Design review of a minibinder against a Pasteurellaceae Fe-S metabolism protein

The target was an Fe-S metabolism associated domain-containing protein from Pasteurellaceae, or possibly one domain of it, with this sequence: MTFTEIQQLFVQAQTWEQRYRQLILLAKQLEKPDDETLANTPLIEGCESRLWFKLDGDRCIAYSDARILNGILFIIKTVLSETPTTQRSSLKITPLLQQLKIDQRLSETRLNGLKKIEQLIQNA

The starting design was a minibinder of 64 residues: GLEAFIQSVLEELGKRPDLGIEEKLDALIEAVDDYQHANGYGDDNEDVINLILRRMWRFFPEPQ

In silico complex, binder last:
């Protein structure tokens, strides 16, 4: 699935209910890492849900025990896979969420967790 | 049944002003997943997802 295809899903989702439905469905497409991989992946601190993230060159591990976050992580992984390494320092998560109209209801701790992921991507 | 279960979870979530709306939605989804599996059903289908969202929005209405 490409980011353009994801954008089309959210263009067609005109209500908050429809946008959350798309996030839940996208979350099912996020591959769950095996237990060994998760045990070796650091948690993002300060988020009330468990949020695993690691980016090492082309190897990206992203997962959460929260369904809405997994939908967002799937979108982030998709954009990251389409982003040349030289452009990672310019990748911004908040504008991405704003473009899809899914930012306004996220809790402070989840936004802080996603901001830490942004920093990890920009410094990779 | 499922609708009564959803109502009971929403009432408990109403006692949690510390949780944002999406955190409450995630909690409801997880509770329904557990309920459905305990009753011999598989993963959520689209009808169950739509019911969750419709009941969630009715219970915690958002400004348009």
């Amino acid at each position: 699935m490409t980011f353009t295809e994801i954008q089309q899903l959210f263009v067609q989702a005109q209500t908050w209910e429809q946008r959350y439905r798309q996030l839940i469905l996208l979350a099912k497409q996020l591959e769950k890492p095996d237990d060994e991989t998760l045990a070796n992946t650091p948690l993002i601190e300060g988020c009330e849900s468990r949020l695993w993230f690691k980016l090492d060159g082309d190897r990206c591990i992203a997962y959460s025990d929260a369904r809405i976050l997994n939908g967002i992580l799937f979108i982030i992984k998709t954009v990251l896979s389409e982003t040349p390494t030289t452009q990672r320092s310019s990748l911004k998560i908040t504008p991405l969420l704003q473009q899809l109209k899914i930012d306004q209801r996220l809790s402070e701790t989840r936004l802080n967790g996603l901001k830490k992921i942004e920093q990890l991507i920009q410094n990779a | 049944g499922l609708e009564a279960f959803i109502q009971s979870v929403l009432e408990e979530l109403g006692k949690r002003p510390d949780l944002g709306i999406e955190e409450k939605l995630d909690a409801l989804i997880e509770a329904v997943d557990d309920y459905q599996h305990a009753n011999g059903y598989g993963d959520d289908n689209e009808d169950v997802i739509n019911l969750i969202l419709r009941r969630m929005w009715r219970f915690f209405p958002e400004p348009q």

The site included a helical face of the target bearing W16, E17, Y20, R21, I24, L25 and K28, together with the stretches from A66 to L69 and R105 to R110. The binder met it mainly through its second and third helices and its C-terminal tail. All structures were predicted, and every binding outcome was inferred from them without any measurement. Each variant was made from and compared with the baseline, the best design up to that point.

Two substitutions in the third helix, I to E at position 49 and L to F at position 53, were together predicted to be neutral and were not kept. Binder E49 exchanged packing on target I24 for a salt bridge to K28, while F53 lay against target Y20 in place of I24. Binder D44 and E46 lost their bonds to target K28 and R21, so gains and losses may have cancelled.

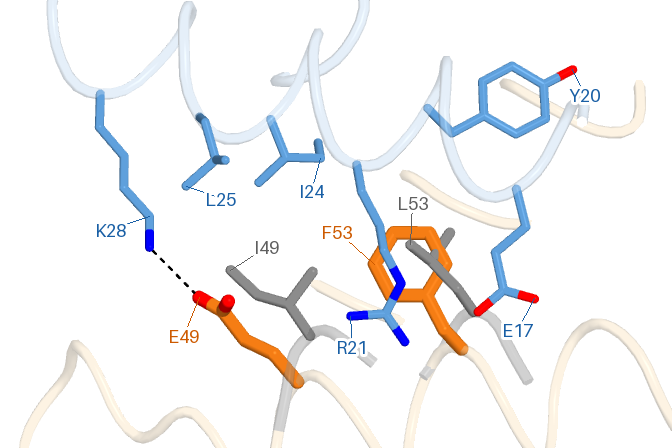
I to E at position 49 and L to F at position 53 near target Y20, R21, I24 and K28, with old side chains gray, new ones orange and target residues blue. Throughout, dashed lines are the polar contacts of just the one model drawn; the text counts only contacts that most of the models share.

N to Y at position 50, in the same helix, scored below the baseline. The asparagine had hydrogen bonded to target R21. The variant could not be placed reliably on the target, so the tyrosine's contacts were unknown.

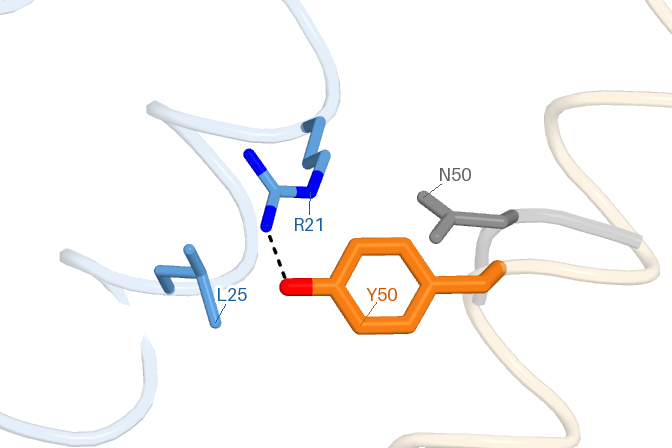
N to Y at position 50, with target R21 and L25.

Combining G to A at position 20 with E to D at position 22 greatly increased predicted affinity, and both were carried forward. In the loop before the second helix, binder A20 rested on target S107, where glycine had made no consistent contact. Binder D22 kept the glutamate's contacts and added packing on target Y20 and R105 and a salt bridge to R110. The shorter acid may have positioned its charge better, though neither substitution was tested alone.

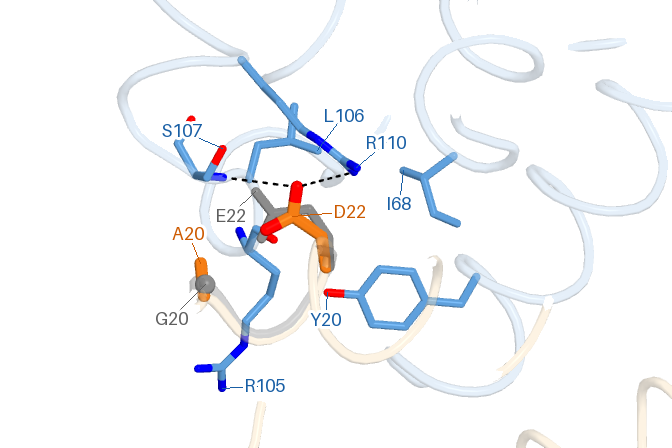
G to A at position 20 and E to D at position 22, with target Y20, R105, S107 and R110.

E to Y at position 46 with Q to W at position 64 was expected to hurt badly. In the third helix, Y46 lay against target L25 but gave up the salt bridge to R21, and binder D44 lost its backbone hydrogen bond to target K28. The terminal tryptophan added contact with target T15, apparently too little to compensate.

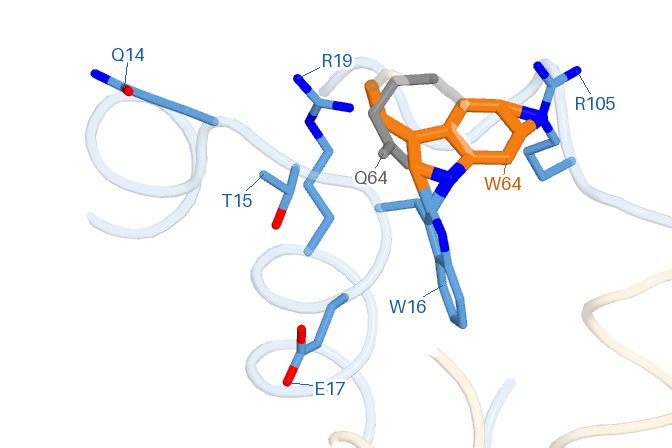
Q to W at position 64, with target T15, W16 and R105.

D to R at position 44, in the loop before the third helix, was predicted to be strongly deleterious. The backbone hydrogen bond to target K28 disappeared, and the new positive charge sat near target R67, making repulsion a likely cause.

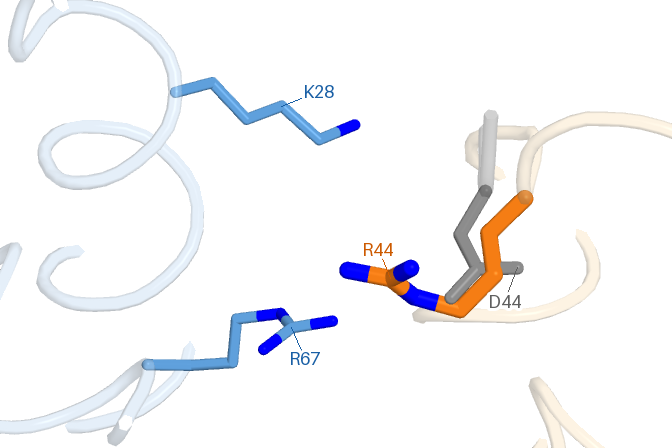
D to R at position 44, with target K28 and R67.

With I to T at position 49, predicted affinity decreased. Both side chains touched target I24, so no lost partner explained the result. The smaller, more polar threonine may have covered that hydrophobic residue less well.

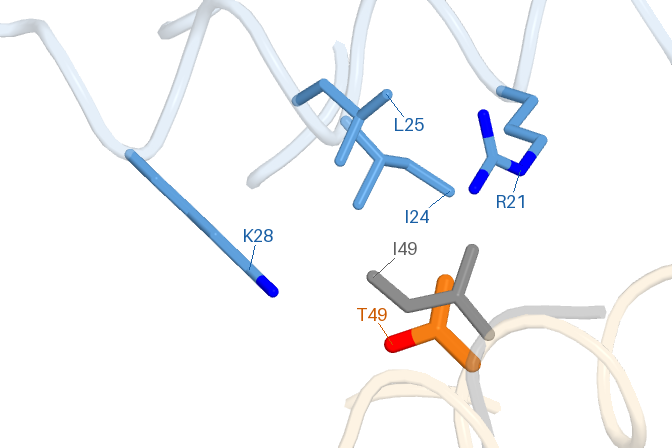
I to T at position 49, with target R21, I24, L25 and K28.

I to T at position 21, at the start of the second helix, scored far below the baseline. Isoleucine had lain against target R105, whose long side chain offers nonpolar surface as well as charge. Threonine may have suited that surface poorly, but the modelled complex was too uncertain to tell.

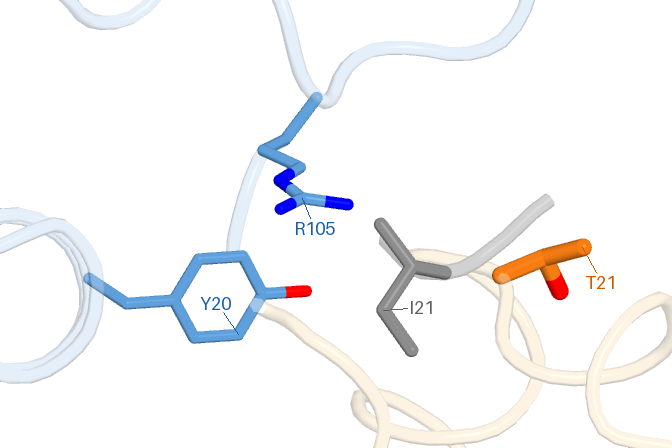
I to T at position 21, with target Y20 and R105.

The variant with D to H at position 26 and E to K at position 46 was expected to be a much weaker binder, and it had no dependable binding mode. From the second helix, D26 had hydrogen bonded to the backbone of target R67 and I68 and paired with R110. Binder E46 had paired with target R21. Losing either acid could have been costly against this basic surface.

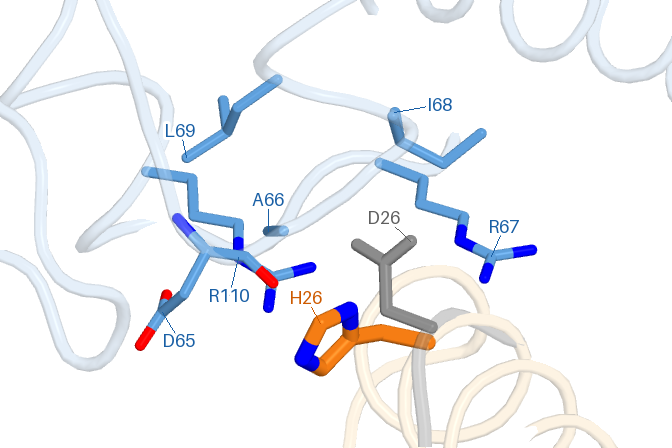
D to H at position 26, with target A66, R67, I68 and R110.

N to H at position 50 was expected to hurt. Histidine lost the hydrogen bond to target R21 and found no lasting partner. Together with the tyrosine result, this suggested that a ring was a poor replacement for a small side chain offering an oxygen to the arginine.

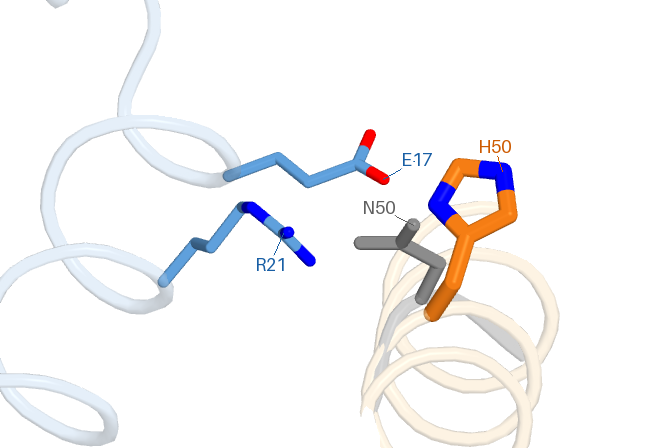
N to H at position 50, with target E17 and R21.

D to Y at position 26 sharply decreased predicted affinity, and the binder's placement was again uncertain. This time position 26 changed alone, which pointed to the importance of the aspartate. A bulky neutral ring probably could not engage both the target backbone and target R110 as the compact carboxylate had.

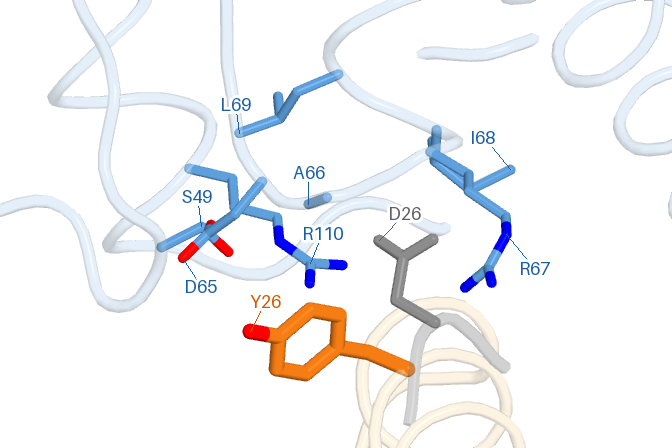
D to Y at position 26, with target A66, R67, I68 and R110.

N to D at position 45 with P to Q at position 63 scored level with the baseline, which stayed unchanged. Binder loop residue 45 lost only a glancing contact with target K28. In the tail, Q63 made backbone and side-chain hydrogen bonds to target R105, which proline had only brushed, yet the pair brought no net gain.

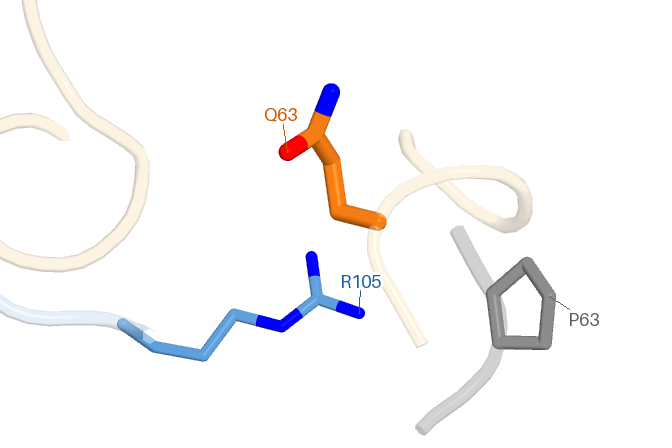
P to Q at position 63 beside target R105, with the old binder laid onto the new pose.

I to L at position 29 with N to D at position 50 was predicted to be beneficial and became the baseline. In the second helix, L29 retained packing on target I24 and R67 and added a hydrogen bond from its backbone to R67, although binder D26 stopped packing against that arginine. Binder D50 turned the hydrogen bond with target R21 into a salt bridge. Adding charge without bulk plausibly helped, but the two effects could not be separated.

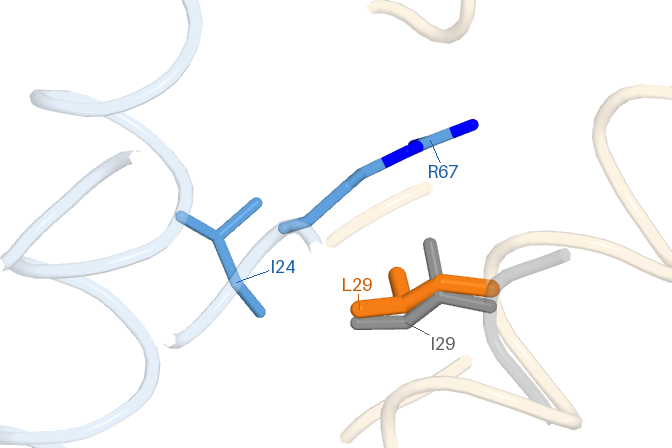
I to L at position 29, with target I24 and R67.

D to Y at position 22 scored far below this new baseline. The ring reached target I68 and R105 but lost the salt bridge to R110 and the hydrogen bond to the S107 backbone. Both acids tried here had made that hydrogen bond, suggesting that polar anchoring mattered more than added bulk.

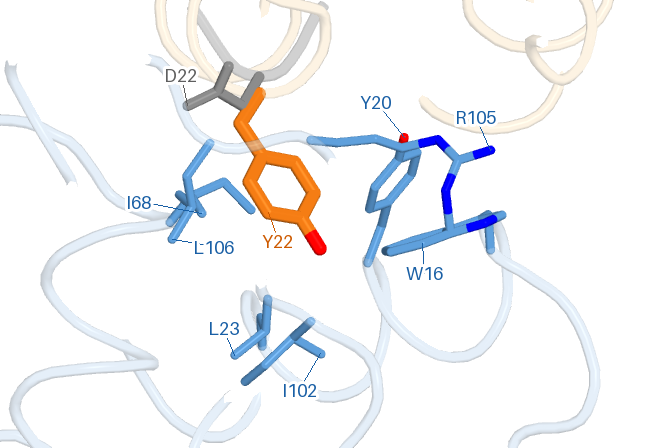
D to Y at position 22, with target Y20, I68, R105 and L106.

A to I at position 20 with P to K at position 63 was expected to give a weaker binder. Isoleucine extended the packing from target S107 to L106, and the lysine's backbone bonded to target R105, but binder E23 lost its hydrogen bond to target S107. The larger loop residue may have disturbed the fit, or the positive tail may have been unfavorable.

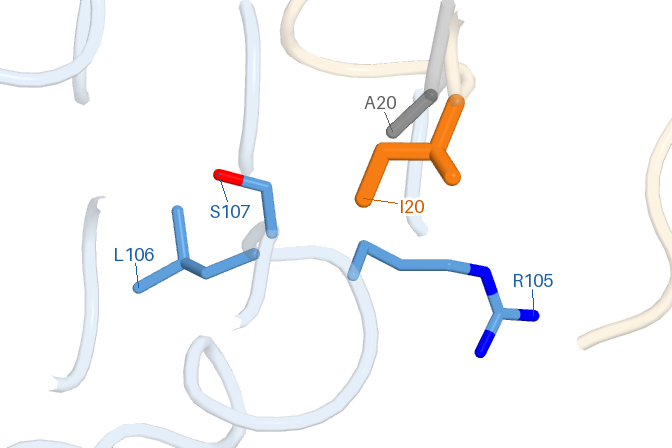
A to I at position 20, with target R105, L106 and S107.

D to E at position 33 with P to S at position 63 left predicted affinity about the same and was not retained. The longer acid in the second helix preserved the salt bridge to target R67, and serine, like the baseline's proline, had no stable contact with the target.

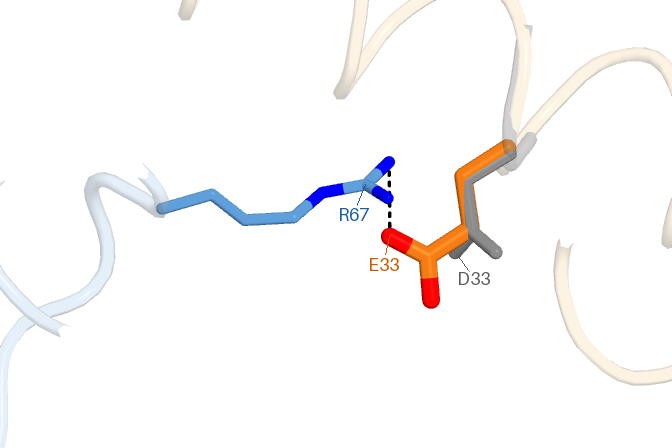
D to E at position 33, with target R67.

I to W at position 49 was predicted to be highly deleterious. Tryptophan spread from target I24 onto L25 and K28, and new contacts appeared elsewhere. However, binder D44 lost its bond to target K28, and binder E46 came off target L25. The large ring probably displaced its neighbors.

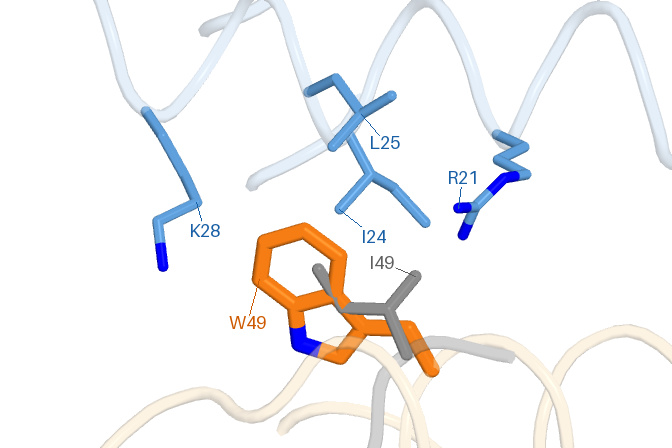
I to W at position 49, with target I24, L25 and K28.

E to V at position 62 was expected to help and was carried forward. The baseline's glutamate had no persistent partner, whereas valine settled against target R105. The rest of the tail also engaged: the P63 backbone bonded to target R105, and Q64 touched target T15 and bonded to the backbone of target W16. A small hydrophobic contact may have steadied the whole segment.

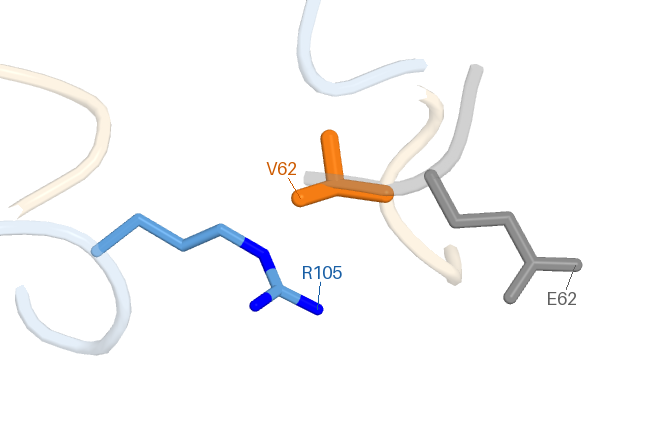
E to V at position 62, with target R105.

W to F at position 57, in the third helix, scored above the baseline and was also kept. Phenylalanine stayed against target E17 and Y20 but no longer reached W16, and binder D33 lost its packing on target R67. These contacts did not explain the gain, though the smaller ring may have fitted more easily.

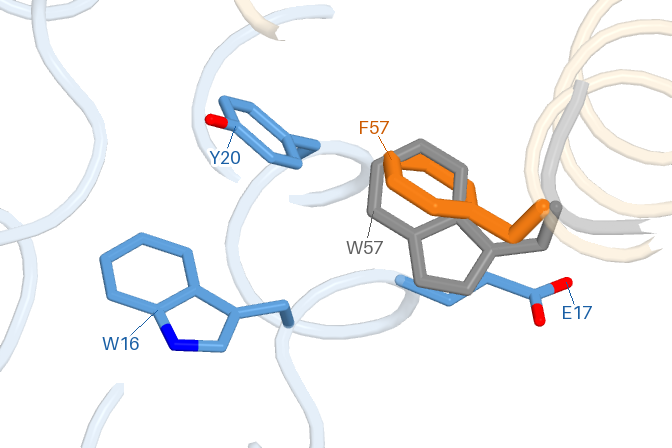
W to F at position 57, with target W16, E17 and Y20.

D to M at position 33 was predicted to be neutral and was not adopted. Methionine lay along target R67, which the aspartate by then only grazed. Binder E30 gained a salt bridge to that arginine, and binder D44 gained packing on target K28. As with glutamate earlier, position 33 appeared tolerant.

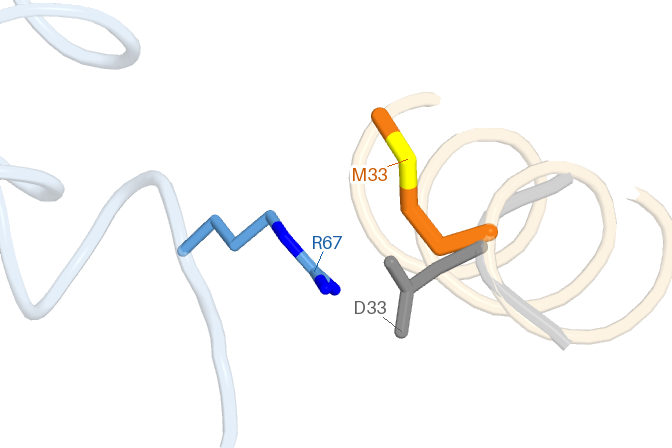
D to M at position 33, with target R67.

The best design overall carried A20, D22, L29, D50, F57 and V62. It was expected to be a much stronger binder than the start, and its interface was predicted with confidence. Its sequence was: GLEAFIQSVLEELGKRPDLAIDEKLDALLEAVDDYQHANGYGDDNEDVIDLILRRMFRFFPVPQ

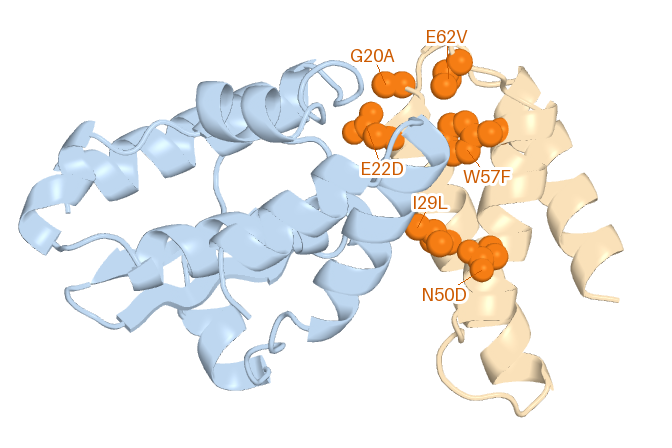
The final complex, with the target pale blue, the binder pale orange and side chains that differ from the start as orange spheres.

Overall, the predictions favored short acids facing the target's arginines. The clearest cases were binder D22 and D26, which each paired with target R110 while hydrogen bonding to the target backbone. The best design also set D44 against target R67, and E46 and D50 against target R21, although the evidence for those two acids came from paired substitutions. Around these charges, the predictions favored moderately sized hydrophobic residues: I21 and V62 on target R105, I49 on target I24, and F57 on target E17 and Y20. Binder A20 and L29 each belonged to a beneficial pair, while positions 33 and 63 allowed some variation.

The changes predicted to be worth avoiding were rings at binder positions 22, 26 and 50, a positive charge at 44, threonine at 21 or 49, and tryptophan at 49. Extra packing was generally not favored when it came at the cost of an existing salt bridge or hydrogen bond.